Student: What surface does this nanobody cover on its target, a DUF6233 domain-containing protein from Streptomyces?

Target: MTTTSHHGSRTPENADEERREAERRQAEERRLPPPEWLIERGLDRSSLVAVHTGDCWDPGKRQMPATREQARDAIRQQVPACSKCRPDTRLGLLE

Starting nanobody: QVQLVESVGGLVQPGDSLRLSCAASGPLFSRYNFAWFRQVPGKEREFVSHINTRGETRYADSVEGRFTISRDSAKRTVYLQMNTLAPEDTAAYYCAAWRILRTEDGGVERLRSWGQGTLVTVSS

Backbone model:
Amino acid sequence: MTTTSHHGSRTPENADEERREAERRQAEERRLPPPEWLIERGLDRSSLVAVHTGDCWDPGKRQMPATREQARDAIRQQVPACSKCRPDTRLGLLE
Amino acid sequence: QVQLVESVGGLVQPGDSLRLSCAASGPLFSRYNFAWFRQVPGKEREFVSHINTRGETRYADSVEGRFTISRDSAKRTVYLQMNTLAPEDTAAYYCAAWRILRTEDGGVERLRSWGQGTLVTVSS
Repeated sequence: MTTTSHHGSRTPENADEERREAERRQAEERRLPPPEWLIERGLDRSSLVAVHTGDCWDPGKRQMPATREQARDAIRQQVPACSKCRPDTRLGLLE
Repeated sequence: QVQLVESVGGLVQPGDSLRLSCAASGPLFSRYNFAWFRQVPGKEREFVSHINTRGETRYADSVEGRFTISRDSAKRTVYLQMNTLAPEDTAAYYCAAWRILRTEDGGVERLRSWGQGTLVTVSS
């Protein structure tokens, strides 16, 4: 008995269809809107360094996308608001 | 990645107006934020103005009320209208662009581009 087949059993048309489907998924993922908020993390990736708007020119290196509520919660927990892009003002968290 | 070319600046008198343009080549103009910076030789480059993807603007205190940033998607161009120019506005002016991409790992990637700069001289 021959052991396992390593060739796969796909027809050329099935492989083309699967490739086209993957390309459509990638195109749709690339259409995701940019995040409106960013949170900058420290080198340990567990600490939070600053909150930024998504249009911040200089949001640091380890930024992650954030929802509005995640950005609000971080500022309420005393994570610094970037002084240049002023997310605290845009979120309405300062008088 | 977008490439940026500023218009020719100029030599003007105090009180004059001048309009700079920044032509942006490449796809996805509407997804970029744009800014103007300026630099006097021997000093650090300083922020002048920005306009985000939604058209919201911000200005440095020293130019607010005199300068206006705008963008034109049909022409793929960003403008800086500079009114009431003073000798202190003499500098090389740089156009800048940036956008944030979401990556497959759930993070972000930042793309930035600078123009080559254009000299504006306001005689004293």

Tutor: Mainly the target's loop from Asp55 to Pro59, with a proline-rich stretch around Pro35, strand residues Leu38, Gln63 and Pro65, and Lys84 and Arg90 nearby. All structures and binding effects here are computed, not measured. Numbering runs sequentially along each chain, not by an antibody scheme. Each step changes the template, the best nanobody so far.

Student: The first step is R54E, in CDR2, where Arg54 sits near the target's like-charged Arg90. Is predicted binding lower or higher?

Tutor: Essentially the same. Glu54 finds no stable partner, and that repulsion apparently matters little. The template stays.

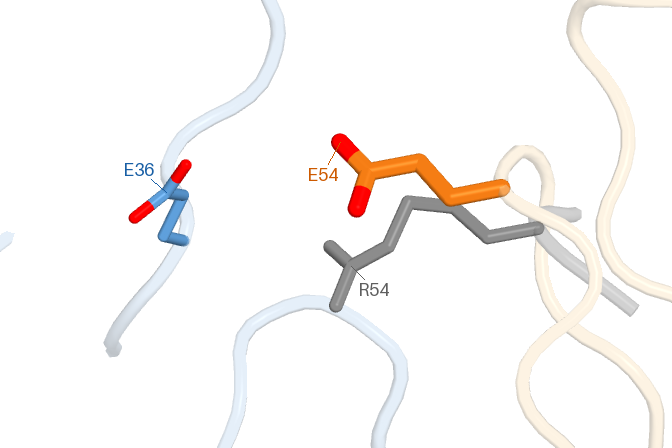
R54E near target Glu36, with the old side chain gray, the new one orange and target residues blue. Here and below, any dashes link polar atoms that lie close in one sampled model; the text follows the consensus of the predictions, so the two can differ.

Student: In N33S/R110N, CDR1's Asn33 rests against target Asp55, while CDR3's Arg110 touches Pro59 and hydrogen-bonds to the backbone of Cys56 and Trp57. Favourable or unfavourable?

Tutor: The prediction looks neutral, so neither is kept. Ser33 only grazes Asp55, and Asn110 only grazes Pro59. The contacts don't explain why losing hydrogen bonds costs so little.

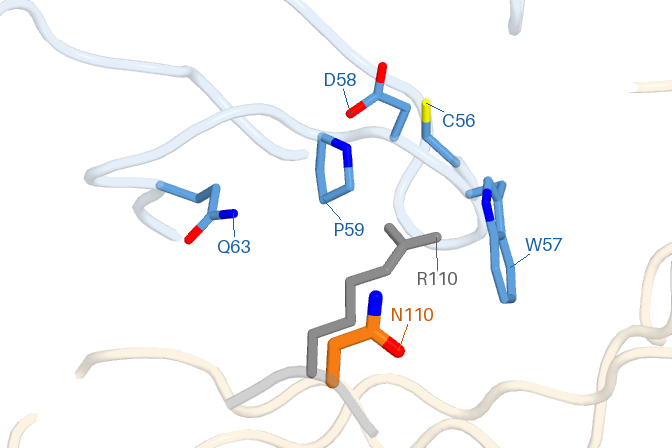
R110N beside target Cys56, Trp57 and Pro59.

Student: The nanobody's Arg31 brushes the target's Arg31, and Arg54 is near target Arg90. Does R31Y/R54L make it less effective?

Tutor: No, it is predicted to be about equally effective. Neither new residue holds a contact, and neither arginine seems to contribute much here. The template stays.

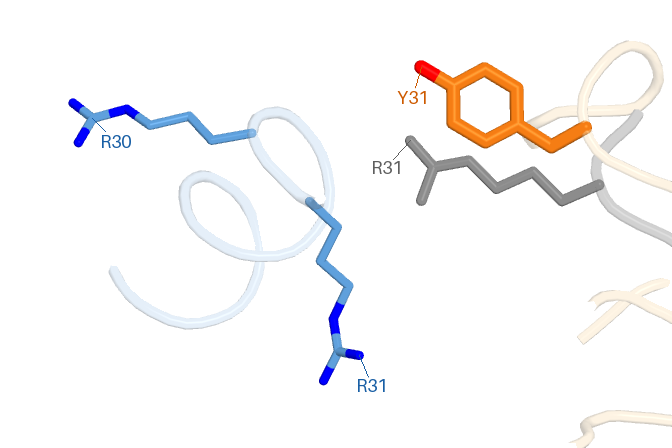
R31Y near target Arg30 and Arg31.

Student: Glu56 forms a salt bridge with target Arg90 but lies near Asp55; Val108 packs against target Leu38, Gln63 and Pro65. Should E56W/V108T go into affinity maturation?

Tutor: Yes; it boosts predicted binding and becomes the template. Trp56 lies against Arg90, while Thr108 keeps Leu38 and Pro65 and makes a backbone hydrogen bond with Gln63. An aromatic ring may suit arginine while avoiding repulsion from Asp55, but neither change is tested alone.

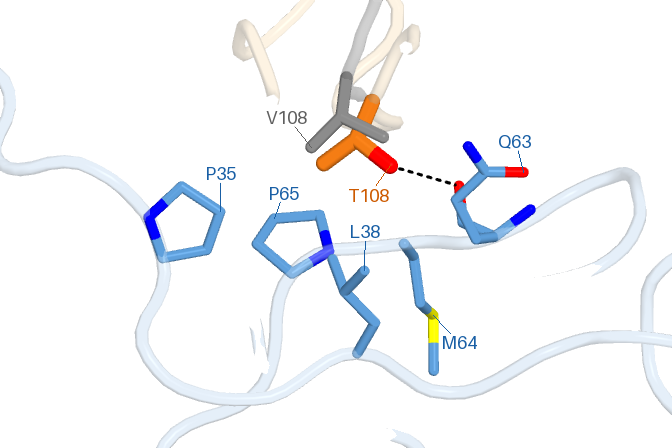
V108T among target Leu38, Gln63 and Pro65.

Student: CDR1's Leu28 has no steady partner, and Thr108 sits as just described. Verdict on L28F/T108V?

Tutor: Predicted beneficial, and both are carried forward. Phe28 packs against the target's Arg24, Arg25 and Glu28, and Val108 resumes its original packing. The nanobody's Arg31 and Arg99 also form salt bridges with Glu28. This new foothold plausibly explains the gain, though the changes come together.

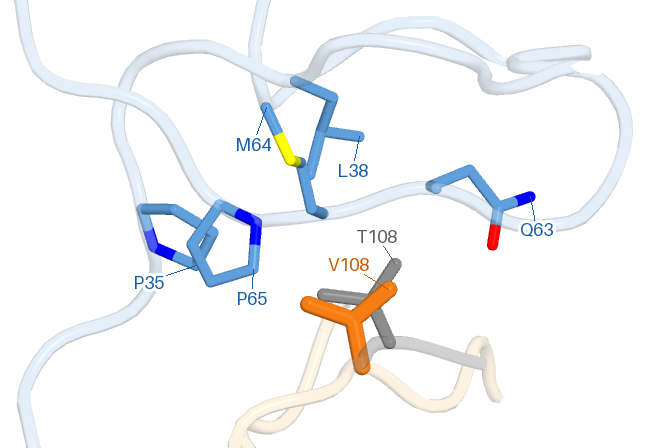
T108V among target Leu38, Gln63 and Pro65.

Student: Neighbouring Pro27 has no lasting target contact. Does P27G gain or lose affinity?

Tutor: Neither; predicted affinity is about unchanged. Gly27 makes no stable contact either, so the position seems peripheral. Proline stays.

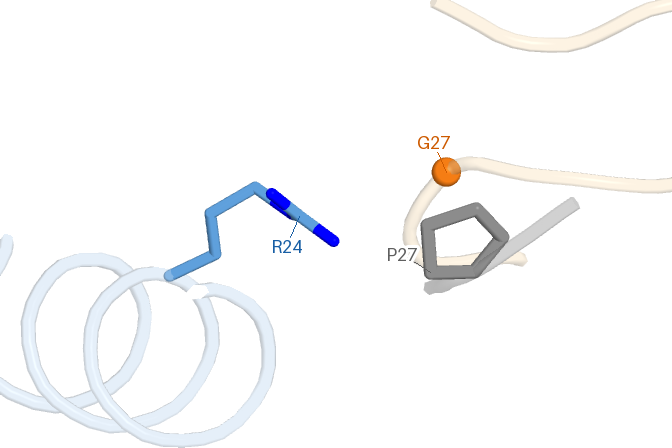
P27G near target Arg24.

Student: In CDR3, Arg102 lies against target Leu32 and Pro35 and hydrogen-bonds to Pro33's backbone; Val108 covers Leu38, Gln63 and Pro65. Is binding lower or higher after R102M/V108N?

Tutor: Far lower in the model, so the template stays. The nanobody shifts, Met102 moves to target Gln63, Met64 and Pro65, and Asn108 holds only Gln63. Methionine lacks arginine's side-chain hydrogen-bond donors, and polar asparagine probably suits the greasy patch poorly; either could be responsible.

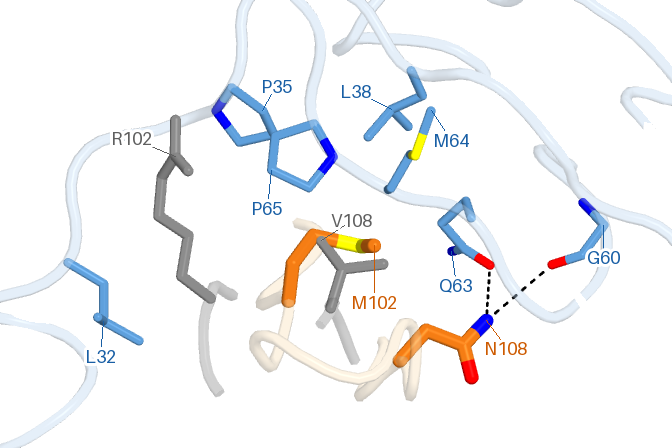
R102M/V108N with target Leu32, Pro35, Leu38, Gln63 and Pro65.

Student: CDR2's Arg58 packs against target Lys84 and hydrogen-bonds to its backbone. Is R58H favourable?

Tutor: It is predicted unfavourable and isn't kept. His58 hardly reaches Lys84, and Val108 loses target Leu38. Histidine is probably too short to make arginine's hydrogen bond.

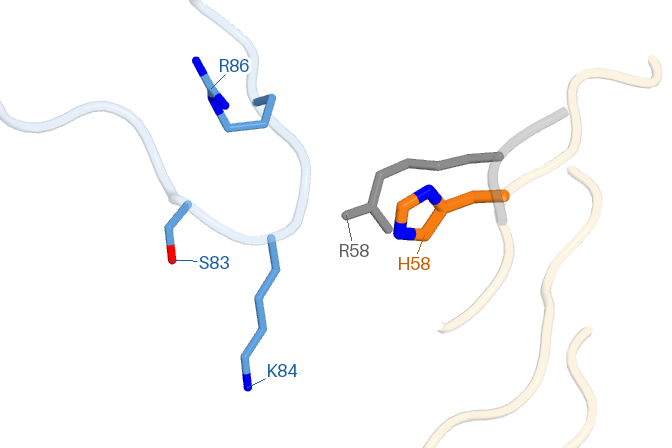
R58H beside target Ser83, Lys84 and Arg86.

Student: R31N/R58E replaces that same arginine and the one bridging to target Glu28. Is the nanobody less effective?

Tutor: Yes, much less, by prediction, so both arginines stay. Asn31 has no steady partner, and Glu58 leaves Lys84 for target Arg86. Giving up two polar anchors probably hurts, though their shares can't be separated.

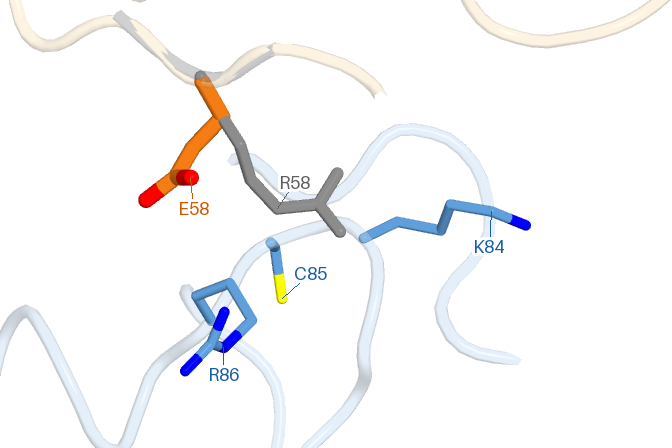
R58E near target Lys84 and Arg86, with the old binder laid onto the new pose.

Student: CDR3's Leu101 rests on the target's Arg31. Should L101P go into maturation?

Tutor: Yes; computed binding improves, making this the template. Pro101 keeps that contact, while Arg102 gains a backbone hydrogen bond with target Leu32 and packing against Pro65. Ile100 moves from target Pro35 to Leu38. Proline's restricted backbone may hold the loop in a shape that fits.

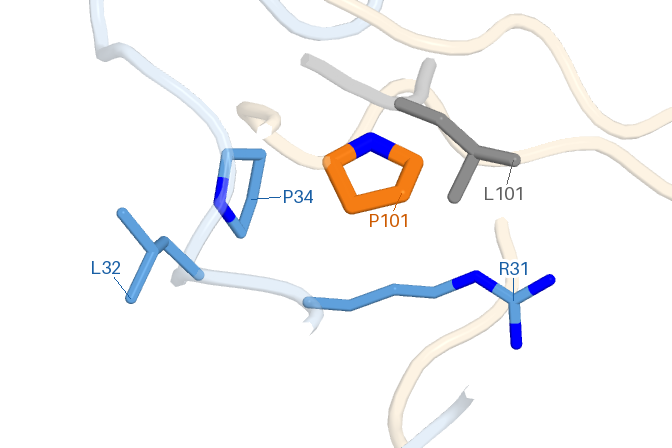
L101P beside target Arg31, Leu32 and Pro34.

Student: Also in CDR3, Gly106 skims target Pro65 and Leu111 leans on target Arg31. Verdict on G106L/L111I?

Tutor: Strongly detrimental in the prediction, and not kept. Leu106 reaches Leu38 and Pro65, but Ile111 loses its contact, the nanobody shifts, and Trp98 loses its hydrogen bond to target Cys56. Added bulk or altered branching may distort the loop.

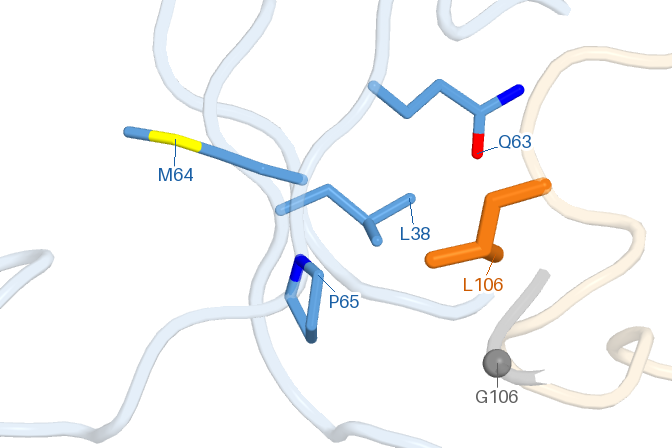
G106L near target Leu38 and Pro65, with the old binder laid onto the new pose.

Student: Arg54 now forms a salt bridge with target Glu36, and Ile100 touches target Leu38. Does R54Y/I100L gain or lose affinity?

Tutor: It loses predicted affinity, so the template stays. Tyr54 has no stable partner, Leu100 moves to target Pro34, Asp55 and Pro59, and the shifted nanobody loses both Glu28 salt bridges. Earlier replacements at 54 are tolerated, which hints at Leu100, but they precede the Glu36 bridge.

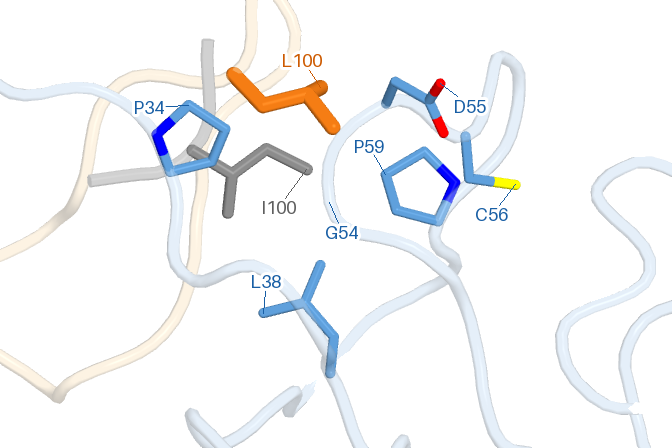
I100L among target Pro34, Leu38, Asp55 and Pro59.

Student: Phe28 packs against target Glu28, and Arg58 holds target Lys84. Is binding lower or higher with F28V/R58G?

Tutor: It is predicted lower, and neither is kept. Val28 still touches Glu28, but Gly58 loses Lys84. That fits a need for arginine's reach, although valine may contribute too.

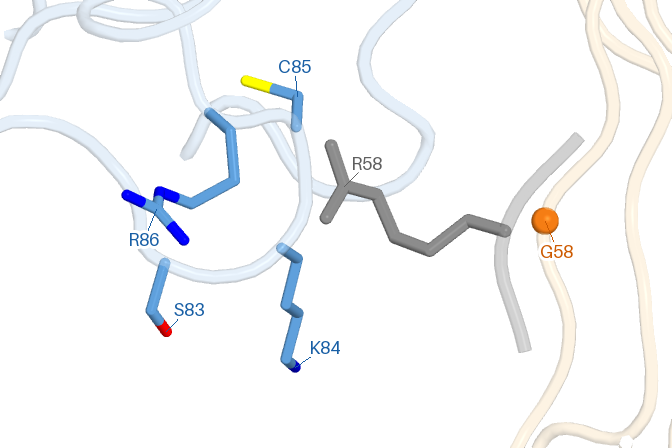
R58G beside target Lys84 and Arg86.

Student: And F28R alone, replacing the ring against target Glu28: favourable or unfavourable?

Tutor: Very unfavourable in the model, so Phe28 stays. Despite its complementary charge, Arg28 finds no steady partner, and Arg99 loses its Glu28 bridge. This spot seems to favor packing over another positive charge in an arginine-rich region.

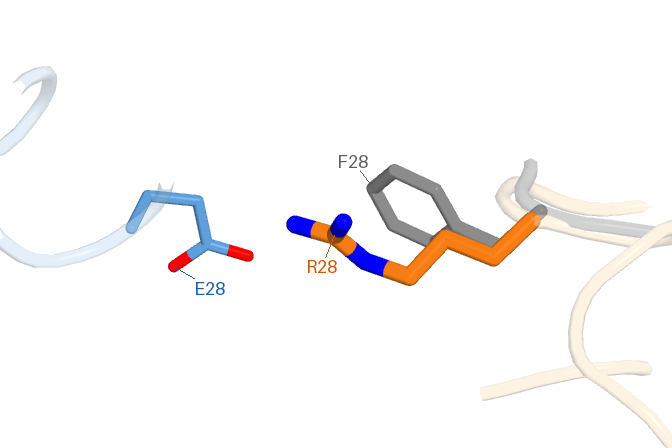
F28R near target Glu28, with the old binder laid onto the new pose.

Student: Arg110 hydrogen-bonds to target Trp57's backbone and touches Pro59. Does R110W make the nanobody less effective?

Tutor: Yes, predicted binding falls sharply, and it isn't kept. Trp110 packs against target Asp58 and Pro59 without that hydrogen bond, and both Glu28 bridges disappear. Arg110 may help position the nanobody for those bridges, which the starting design, where Asn110 is tolerated, lacks.

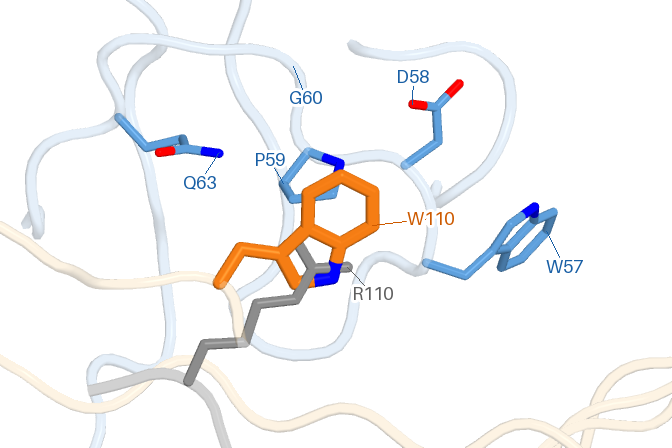
R110W beside target Trp57, Asp58 and Pro59.

Student: E104N/R110V replaces that arginine along with Glu104, which touches target Arg30. Should it go into maturation?

Tutor: No; it badly undermines predicted binding. Asn104 loses Arg30, Val110 keeps only Pro59, and the nanobody shifts, breaking Arg58's hydrogen bond to target Lys84. Losing Arg110 may again matter, but it isn't isolated here.

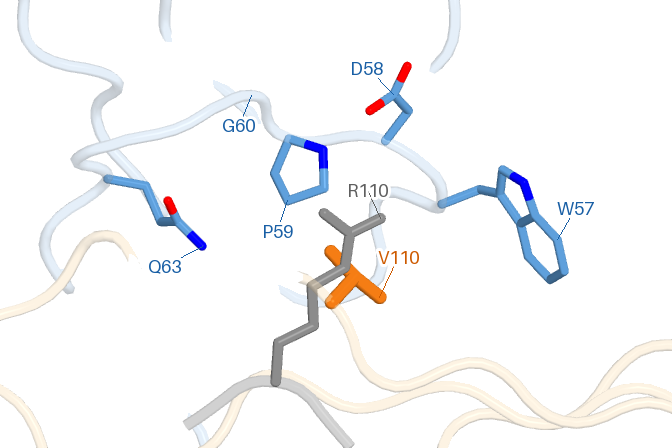
R110V beside target Trp57 and Pro59.

Student: Verdict on R110M alone, at the same site by target Trp57 and Pro59?

Tutor: Predicted detrimental, so arginine stays. Met110 packs against both without the hydrogen bond; the nanobody shifts and the Glu28 bridges go. A long, flexible side chain alone seems insufficient in this template.

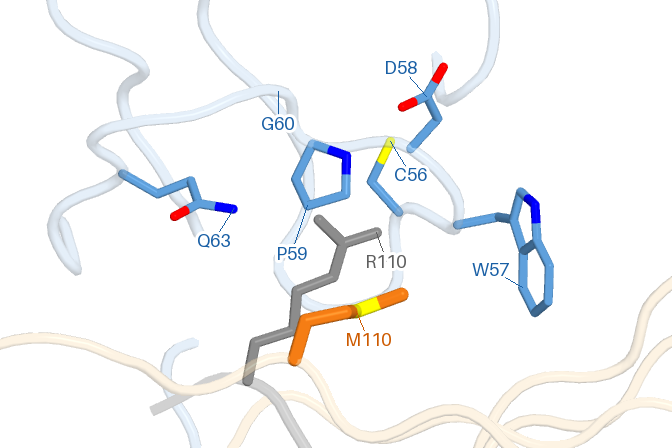
R110M beside target Trp57 and Pro59.

Student: CDR2's Asn52 hydrogen-bonds to target Asp55, and Pro101 rests on target Arg31. Does N52Y/P101L gain or lose affinity?

Tutor: It loses affinity in the model and isn't kept. Both new residues pack against the same partners, but Tyr52 lacks the hydrogen bond, and Arg102 loses its backbone bond to target Leu32. Undoing the proline could explain this, leaving tyrosine's effect uncertain.

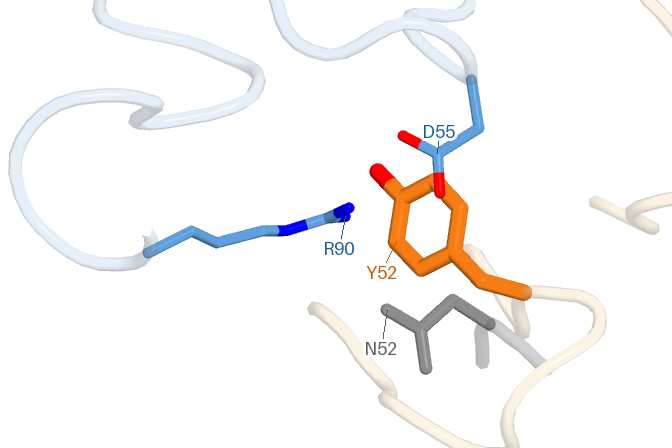
N52Y near target Asp55 and Arg90.

Student: CDR3's Arg99 bridges to target Glu28 but sits near the target's like-charged Arg31. Is binding lower or higher after R99G?

Tutor: Far lower, by prediction. Gly99 makes no steady contact, the nanobody shifts, and its Arg31 also loses Glu28. The salt bridge probably outweighs the repulsion, and glycine may loosen the loop.

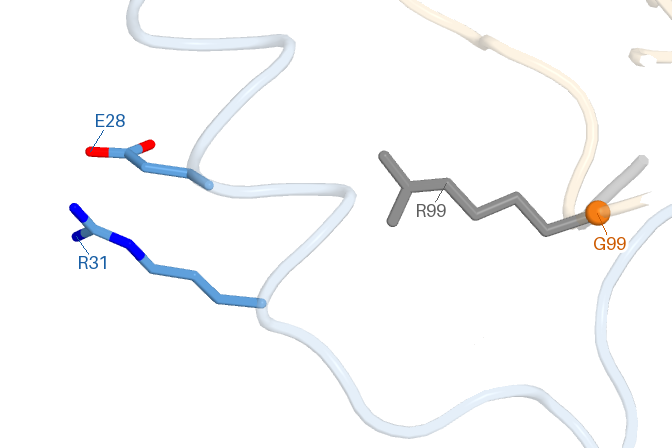
R99G near target Glu28 and Arg31.

Student: Which design is best overall?

Tutor: The one carrying L28F/E56W/L101P, with a confidently modelled interface and predicted binding far better than the start's.

Final nanobody: QVQLVESVGGLVQPGDSLRLSCAASGPFFSRYNFAWFRQVPGKEREFVSHINTRGWTRYADSVEGRFTISRDSAKRTVYLQMNTLAPEDTAAYYCAAWRIPRTEDGGVERLRSWGQGTLVTVSS

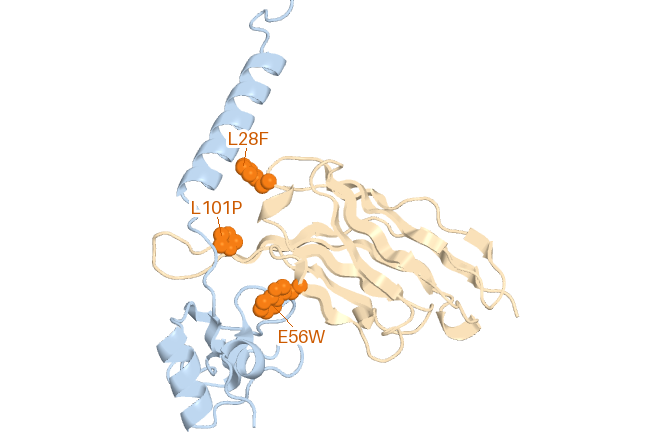
The whole final complex, target pale blue and nanobody pale orange, with side chains that differ from the start as orange spheres.

Student: What does this target want from a binder?

Tutor: The predictions favor a core, never varied here, of nanobody Phe37, Ala96, Trp98, Arg112 and Trp114 around target Trp57, with Asn52 bonding to Asp55 alongside. They favor long hydrogen-bond donors, Arg58 and Arg110, reaching the target backbone at Lys84 and Trp57. Target Glu28 suits aromatic Phe28 plus salt bridges from the nanobody's Arg31 and Arg99. In CDR3, rigid Pro101 is favored, with Arg102 along the target's proline-rich stretch and Ile100 and Val108 on the nonpolar patch around Leu38. Trp56 against target Arg90 is plausible, though never isolated.

The predictions argue against shortening Arg58 or Arg99, putting arginine at 28 or hydrophobic residues at 110, and accepting extra local packing that pulls the nanobody away from target Glu28.